# Tuning a nanobody against a Bacillales NAD-binding domain protein

The target was a 3-hydroxyacyl-CoA dehydrogenase NAD-binding domain-containing protein from Bacillales, possibly just one domain of it. The site spanned helices and nearby loops, mixing acidic side chains, hydrophobic ones and exposed backbone.

Target sequence: MKILVIGTGYVGTTTALVFAEMGYKVTGLDADRNNIDLLGEGTLYFYEPGLESILVKHLQEGNIKFTTDSESAIKEADIIFICTETPSGLDGSADLQNMKEVSCIRIIV

Starting nanobody (VHH): DVQLVESGGGLVQPGGSLRLSCAASESIISRYVMAWYRQGPGEQRELVAVILRDDDTTYADSVKGRFTISRDNAKNMVYLLMSNLRPEDTAVYYCNRFRSEPWGQGTQVTVSS

Predicted starting complex, target first:
């Protein structure tokens, strides 16, 4: 079973890695080439203890890959999760630690 | 362009030790997951050791317990300490960011009696 996660922000990347830990083949898709390149090289652009080692493991095992090519990724997917950050209305709060509300919407292909 | 230059290879007897060094032309060692690879005669390049930005390390089973990857962010250096060397460790050793290209010249390690 091939899972596509669209959006490789904090939640999207974390969600993708959880699926890889569960034994699925996962593709992370994002338009941000710099973040996709970093993720493909095993480097998180955000800090989360222990998560980088999980990323490196699944890259080595071929359980996860990252791409900016939406057409190919969508074609291969059995299940798609759209993980976007939505403002929670927490105006004026500290940026990354307090403000983010993220949802993942499953789309069966 | 960022360049990585490997050094410290040589001829050593079985059971011997070497320390390989990897110097970067820019301050990239602290920013990326770094790795050592090796390629033996007629073989494909294989991953040997990985060091994460928080200094966690992983090793190929064939070298676990004998090799130690480390880094010095102040000197912009990555190291591979190789102990109890065996003839099968004979290879050209490469340093790079994990899963990245291009490759440098490498440094030759030859283990022979």
């Amino acid at each position: 079973m091939k899972i596509l996660v669209i959006g490789t922000g904090y939640v999207g990347t974390t969600t993708a890695l959880v699926f890889a830990e569960m034994g699925y083949k996962v593709t992370g898709l994002d338009a941000d080439r710099n973040n996709i390149d970093l993720l493909g090289e095993g480097t998180l652009y955000f800090y989360e203890p222990g998560l980088e080692s999980i990323l490196v493991k699944h890259l080595q095992e071929g359980n996860i890959k990252f791409t900016t090519d939406s057409e190919s990724a969508i074609k291969e997917a059995d299940i798609i999760f759209i993980c976007t950050e939505t403002p929670s209305g927490l105006d004026g709060s500290a940026d990354l630690q307090n403000m983010k509300e993220v949802s993942c919407i499953r789309i069966i292909v | 362009d960022v360049q990585l230059v490997e050094s410290g290879g040589g001829l050593v007897q079985p059971g011997g030790s070497l320390r390989l060094s990897c110097a970067a032309s820019e301050s990239i060692i602290s920013r990326y997951v770094m790795a050592w690879y090796r390629q033996g005669p007629g073989e494909q390049r294989e991953l040997v050791a990985v060091i994460l930005r928080d200094d966690d390390t992983t090793y190929a089973d064939s070298v676990k317990g004998r090799f130690t990857i480390s880094r010095d962010n102040a000197k912009n250096m990555v190291y591979l300490l190789m102990s109890n060397l065996r003839p099968e460790d004979t290879a050209v050793y490469y340093c790079n960011r994990f899963r990245s290209e291009p490759w440098g010249q490498g440094t030759q390690v030859t283990v022979s009696s």

Numbering runs sequentially along each chain and follows no antibody scheme. All structures and effects on binding are a prediction model's presumably reasonable guesses, and none was measured. A script chose the mutations, building each variant on the best design so far, called the reference.

## 1. F98Y

The binder's F98, in CDR3, rested against target V56, L59 and Q60. With tyrosine there, predicted affinity decreased sharply, and no reliable pose emerged. The added hydroxyl may have been hard to accommodate on this largely hydrophobic patch.

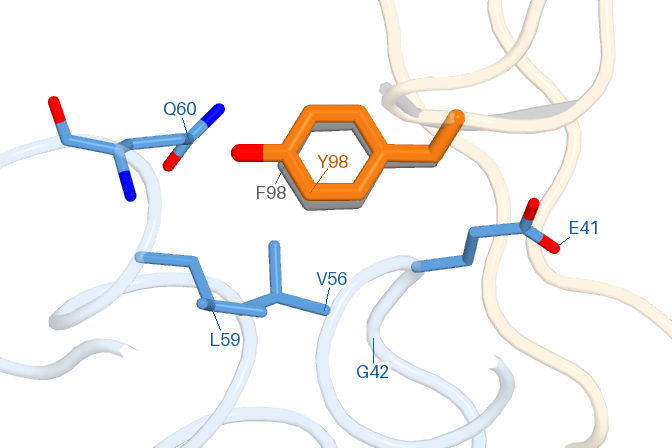
F98Y overlaid on the reference pose, with the old side chain gray, the new one orange and target residues, including V56, L59 and Q60, blue. Dashes in these pictures mark polar contacts in a single prediction; the text goes by what most predictions agree on, which may be fewer bonds.

## 2. Y32H/S100A

In CDR1, Y32 lay against target L38, while S100 in CDR3 touched and hydrogen-bonded to target E41. Predicted affinity increased, making this variant the reference.

H32 only grazed target L38, E41 and T43, and A100 stayed against E41 without the hydrogen bond. These lighter contacts did not explain the gain, and this variant alone could not credit either mutation.

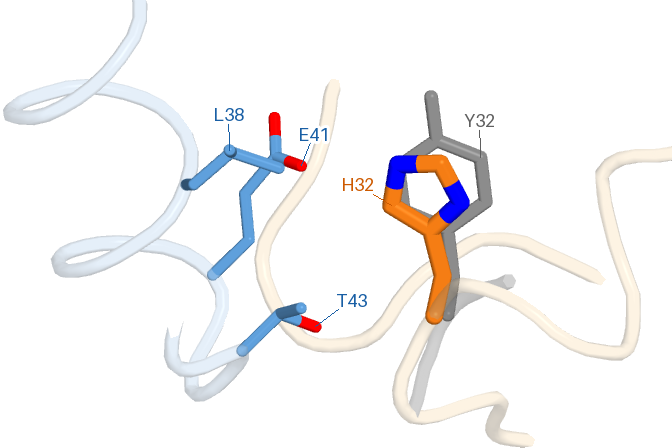
Y32H beside target L38, E41 and T43.

## 3. L52F/R53N/F98Y

In CDR2, L52 touched target S53 and V56. Its neighbor R53 contacted target T43, hydrogen-bonded to the target's L44 backbone, and held target E52 through a salt bridge and a bond from its own backbone. F98 covered its patch, plus target E41 and G42.

Predicted affinity fell steeply, leaving the binder's placement uncertain. F98Y had done as much alone, so the effect of the CDR2 mutations was unclear.

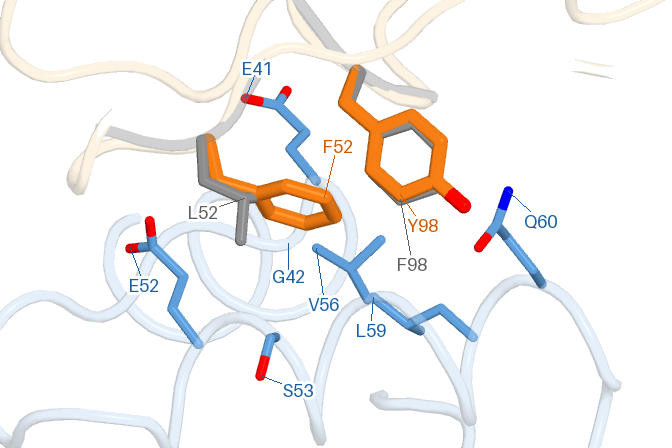
F98Y and L52F overlaid on the reference pose, near target S53, V56, L59 and Q60.

## 4. H32Y/R99K

H32 skimmed target L38, E41 and T43. R99, in CDR3, leaned on target L59 and hydrogen-bonded to the backbones of target G40 and L59. This pair decreased predicted affinity.

Y32 regained target L38, and K99 still touched L59 but made neither backbone bond. Binder R53 also lost its backbone bond to target E52. Lysine probably could not mimic arginine's broad array of hydrogen-bond donors, though either mutation could have contributed.

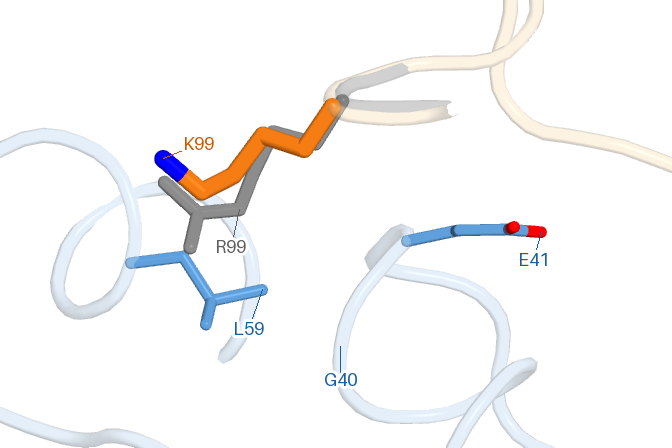
R99K with target G40, E41 and L59.

## 5. L52V

The binder's L52 sat against target S53 and V56. Shortening it to valine increased predicted affinity, and the variant became the reference.

V52 now touched target E52, and binder D56 gained a hydrogen bond to target S53, while binder V33 lost contact with target E52 and V56. The smaller side chain may have let CDR2 settle more favorably against the helix.

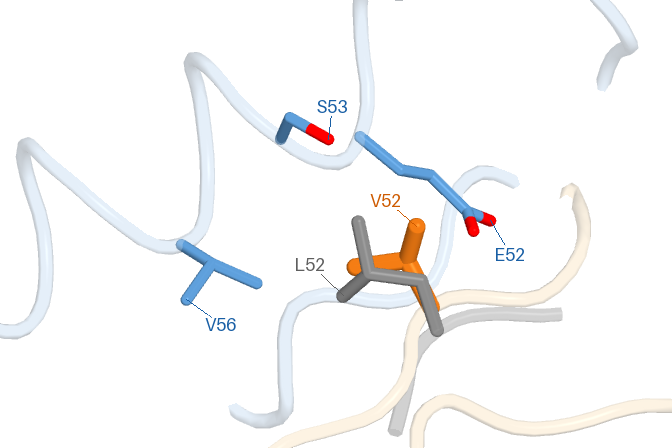
L52V with target E52, S53 and V56.

## 6. S30P/F98P

S30, in CDR1, had no lasting partner, whereas F98 touched target E41, V56, L59 and Q60. A large decrease in predicted affinity followed, with no dependable pose. Proline at 98 was the likelier cause, since it removed the aromatic ring and constrained the loop's backbone.

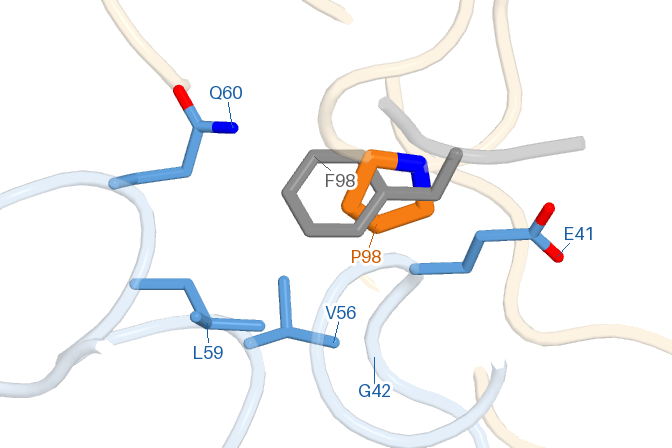
F98P near target V56, L59 and Q60.

## 7. V33S/F98K

V33, in CDR1, contacted target G42 and T43, and its backbone hydrogen-bonded to T43. F98 occupied the patch around target V56 and L59. Predicted affinity dropped heavily, and the binder could not be placed with confidence. Both mutations replaced hydrophobic side chains with water-loving ones, and burying lysine's charge was plausibly costly.

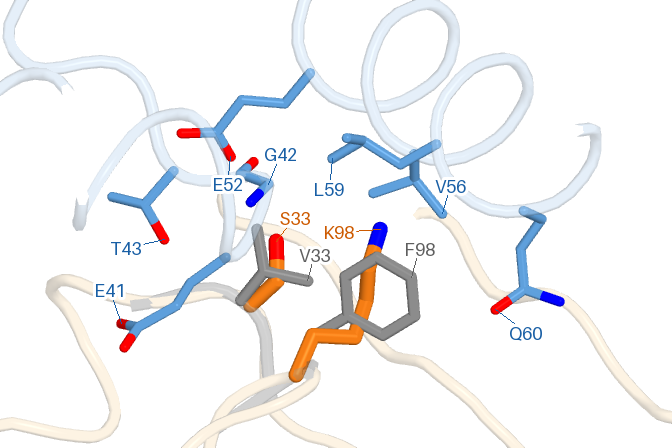
F98K and V33S overlaid on the reference pose, near target G42, T43, V56 and L59.

## 8. R31L/R99K

R31, in CDR1, brushed target T43, while R99 touched target L59 and bonded to the target's G40 backbone. The result was a decrease in predicted affinity.

L31 brushed T43 just as lightly, and K99 kept the L59 contact but lost the bond. Both variants carrying R99K had now fared worse, suggesting that arginine's reach to the backbone mattered, although neither isolated it.

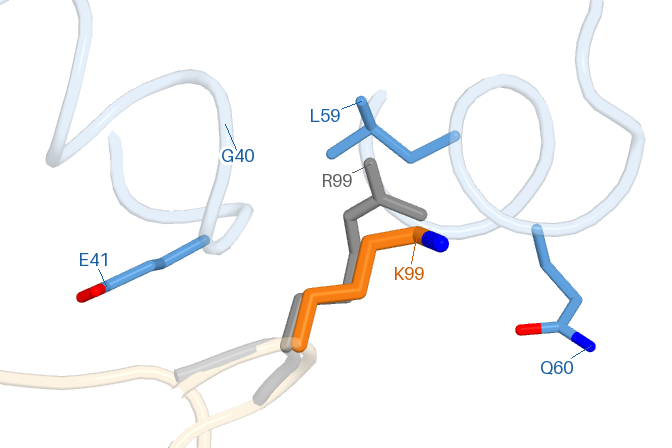
R99K among target G40, E41, L59 and Q60.

## 9. S30P

The binder's S30 made no consistent contact with the target. Predicted affinity was essentially unchanged with proline, and the reference stayed. P30 found no partner either. This tolerance pointed to F98P as the source of the loss in variant 6.

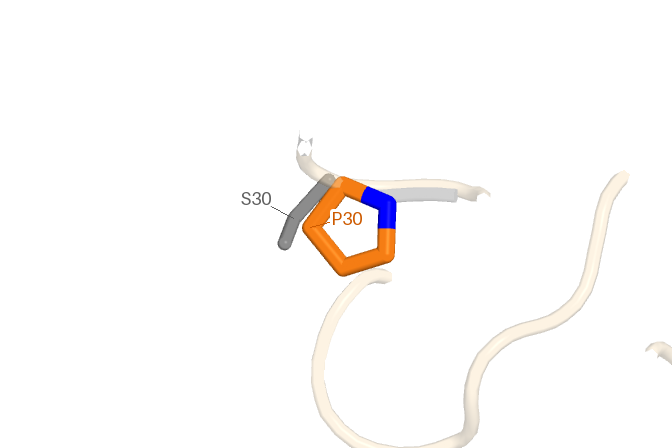
S30P, with no target residue near enough to draw.

## 10. V52M/R53I/R97Y

V52 touched target E52, R53 bonded to target E52 and the L44 backbone, and R97 in CDR3 formed a salt bridge with target E41. Together, the mutations greatly decreased predicted affinity and left no trustworthy pose. Removing positive charges opposite the target's glutamates was a likely cause, though methionine's length could also have interfered.

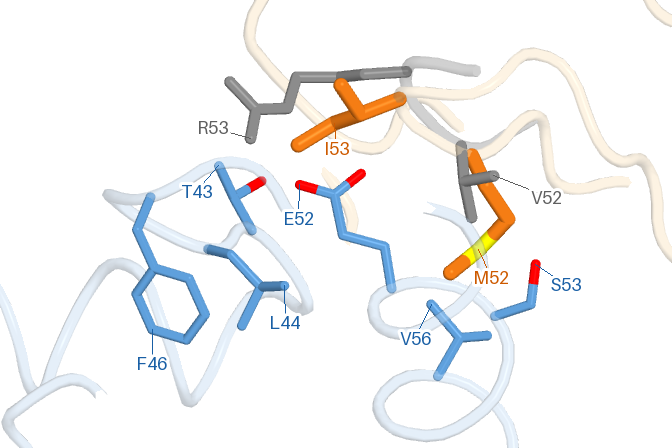
R53I and V52M overlaid on the reference pose, near target L44, E52 and S53.

## 11. I29V

I29, in CDR1, had no stable target contact. Trimming it to valine left predicted affinity about level, so the reference was kept. V29 also stayed out of the interface, which probably explained the indifference.

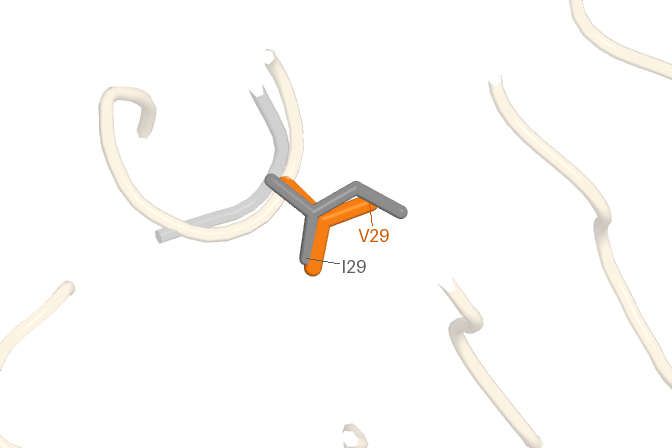
I29V, with no target residue within drawing range.

## 12. F98D/R99N

F98 lay on target E41, V56, L59 and Q60, and R99 engaged target G40 and L59. Predicted affinity decreased steeply.

The binder adopted a different pose, with D98 hydrogen-bonding to target S70, and N99 touching target I82 and bonding to the C83 backbone. These new contacts apparently could not make up for the original CDR3 grip.

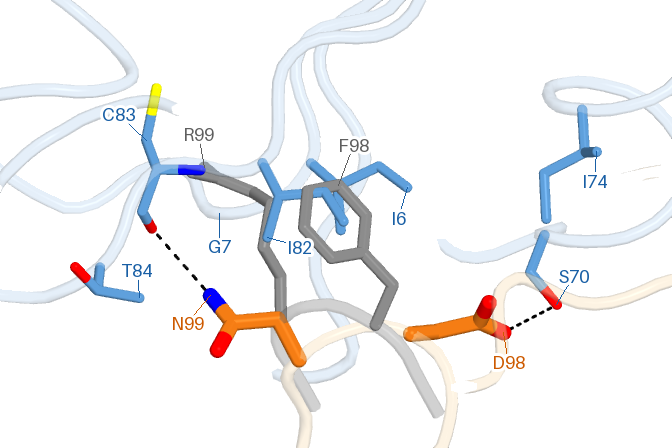
F98D and R99N with the two binders overlaid, near target S70, I82 and C83.

## 13. E101G

E101, in CDR3, lacked a regular partner on the target. Predicted affinity held roughly steady, and the mutation was not carried forward. G101 made no lasting contact either, suggesting that this side chain contributed little.

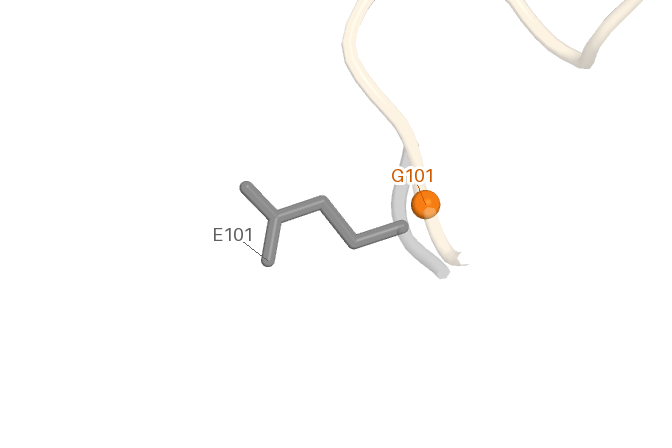
E101G, with no target residue close enough to show.

## 14. F98Y

Tyrosine was tried again, now in the reference carrying H32, V52 and A100, where F98 touched target E41, V56, L59 and Q60. Once more, predicted affinity fell sharply and the pose was uncertain. The intervening mutations had apparently made the hydroxyl no more welcome.

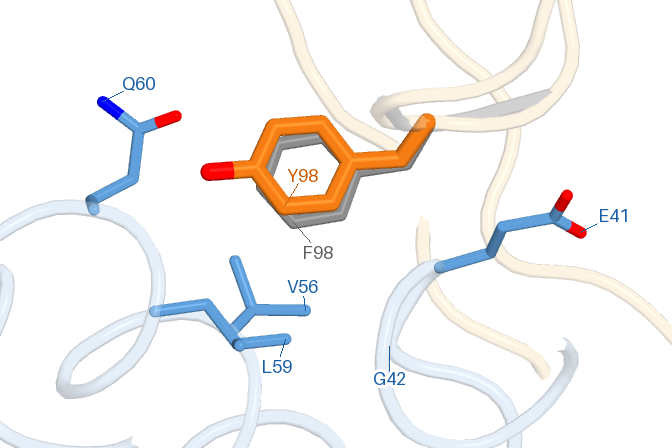
F98Y overlaid on the reference pose, beside target E41, V56, L59 and Q60.

## 15. R53N/D56E/F98L

R53 held target L44 and E52, D56 in CDR2 hydrogen-bonded to target S53, and F98 covered the patch around target V56. Predicted affinity decreased greatly, without a convincing pose. Asparagine removed a charge, glutamate lengthened a hydrogen-bonding side chain, and leucine gave up the flat ring. Any of these might have hurt.

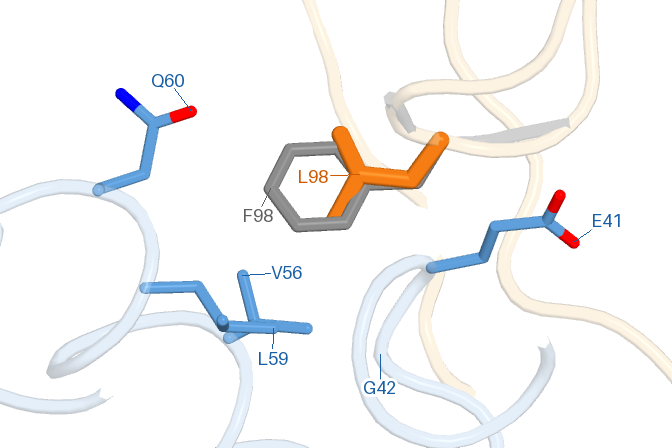
F98L overlaid on the reference pose, near target V56, L59 and Q60.

## 16. F98K/R99T

F98 and R99 both touched target L59, with F98 extending over the adjoining patch and R99 bonding to the target's G40 backbone. Replacing them brought a large decrease in predicted affinity and no reliable placement. Lysine probably suited the patch poorly, and threonine was likely too short to reach G40.

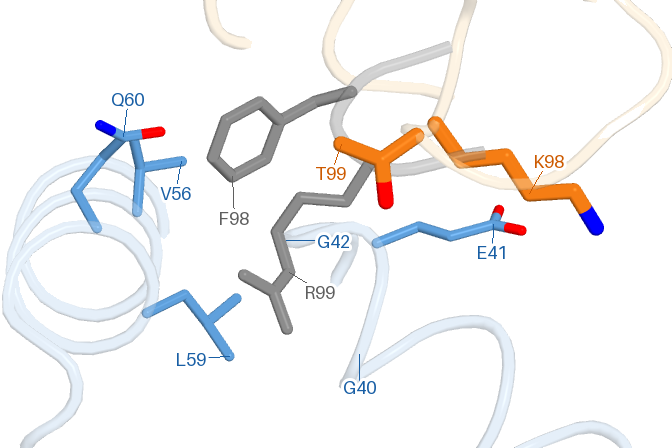
F98K and R99T overlaid on the reference pose, near target G40, V56, L59 and Q60.

## 17. R53K/D55G/T58S

R53 bonded to target E52 and the L44 backbone, while D55 and T58, also in CDR2, had no persistent contacts. Predicted affinity increased, and this variant took over as the reference.

K53 preserved arginine's interactions, G55 remained out of contact, and S58 grazed target Q60. Binder V33 regained target E52 and V56, while F98 lost target E41. Glycine may have relaxed the loop, or removing aspartate may have eased repulsion from an acidic site, but no mutation was tested alone.

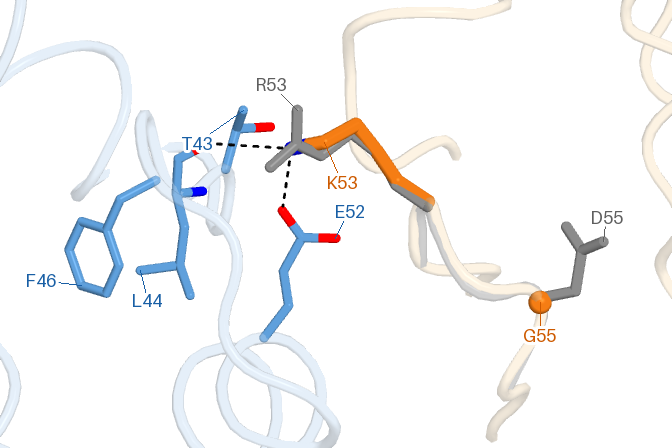
R53K and D55G with target T43, L44, F46 and E52.

## 18. I29V/H32Y

I29 lay outside the interface, and H32 lightly touched target L38, E41 and T43. This combination decreased predicted affinity.

V29 still had no partner, while Y32 pressed against target L38 and T43. Because I29V had been neutral earlier, tyrosine was the likelier cause, consistent with variants 2 and 4. The contacts did not reveal why closer packing fared worse.

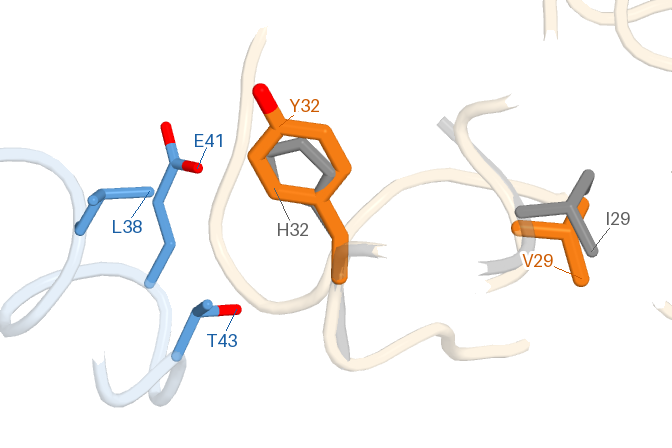
H32Y and I29V with target L38, E41 and T43.

## 19. D56K/F98M

The binder's D56 hydrogen-bonded to target S53, and F98 rested on target V56, L59 and Q60. Predicted affinity decreased, and the reference stood.

K56 only skimmed target G50 and S53, while M98 kept target V56 and Q60 but lost L59. Either loss could have mattered. The decline was milder than in other variants altering F98, perhaps because flexible, hydrophobic methionine partly replaced the ring.

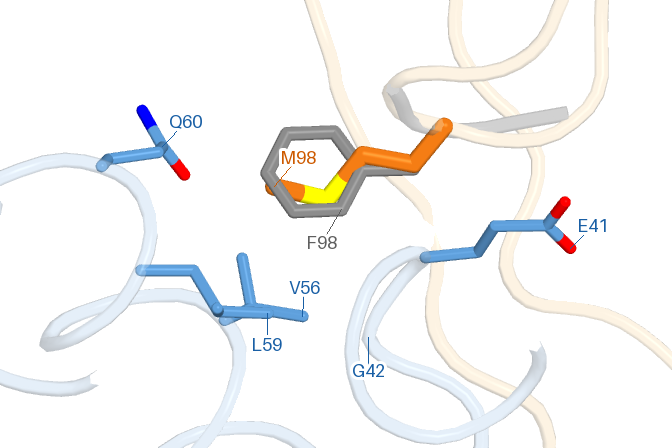
F98M beside target V56, L59 and Q60.

## What this target wants from a binder

The best design was variant 17, carrying Y32H/L52V/R53K/D55G/T58S/S100A. Its predicted affinity was far above that of the start, and its interface was modelled with confidence.

Final sequence: DVQLVESGGGLVQPGGSLRLSCAASESIISRHVMAWYRQGPGEQRELVAVIVKDGDTSYADSVKGRFTISRDNAKNMVYLLMSNLRPEDTAVYYCNRFRAEPWGQGTQVTVSS

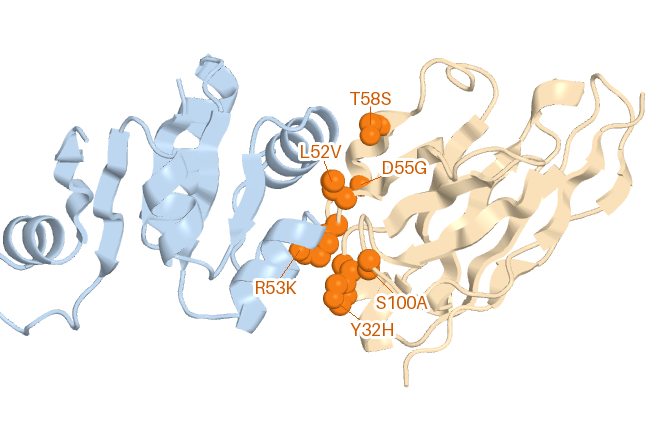
The whole final complex, with the target pale blue, the binder pale orange and side chains that differ from the start as orange spheres.

In CDR3, the predictions favored phenylalanine at 98, against target V56, L59 and Q60. They also favored arginine at 99, reaching the target's G40 backbone and L59, although it was only ever changed alongside other residues. Binder R97 supplied a salt bridge to target E41, and a small alanine sufficed at 100.

In CDR2, they favored compact valine over leucine at 52, and a long, positive side chain at 53 to engage target E52 and the L44 backbone. The best design also kept aspartate at 56, bonded to target S53. Hydrophobic binder residues completed the interface: V33 lay on target G42, E52 and V56 with a backbone bond to T43, V50 met target V56, and framework L47 met target Q60. Histidine appeared preferable to tyrosine at binder position 32, while the single mutations at 29, 30 and 101 made little difference.

The predictions argued against stripping the positive charges that faced the target's glutamates, against shortening R99 and, most clearly, against replacing F98, even with something as similar as tyrosine.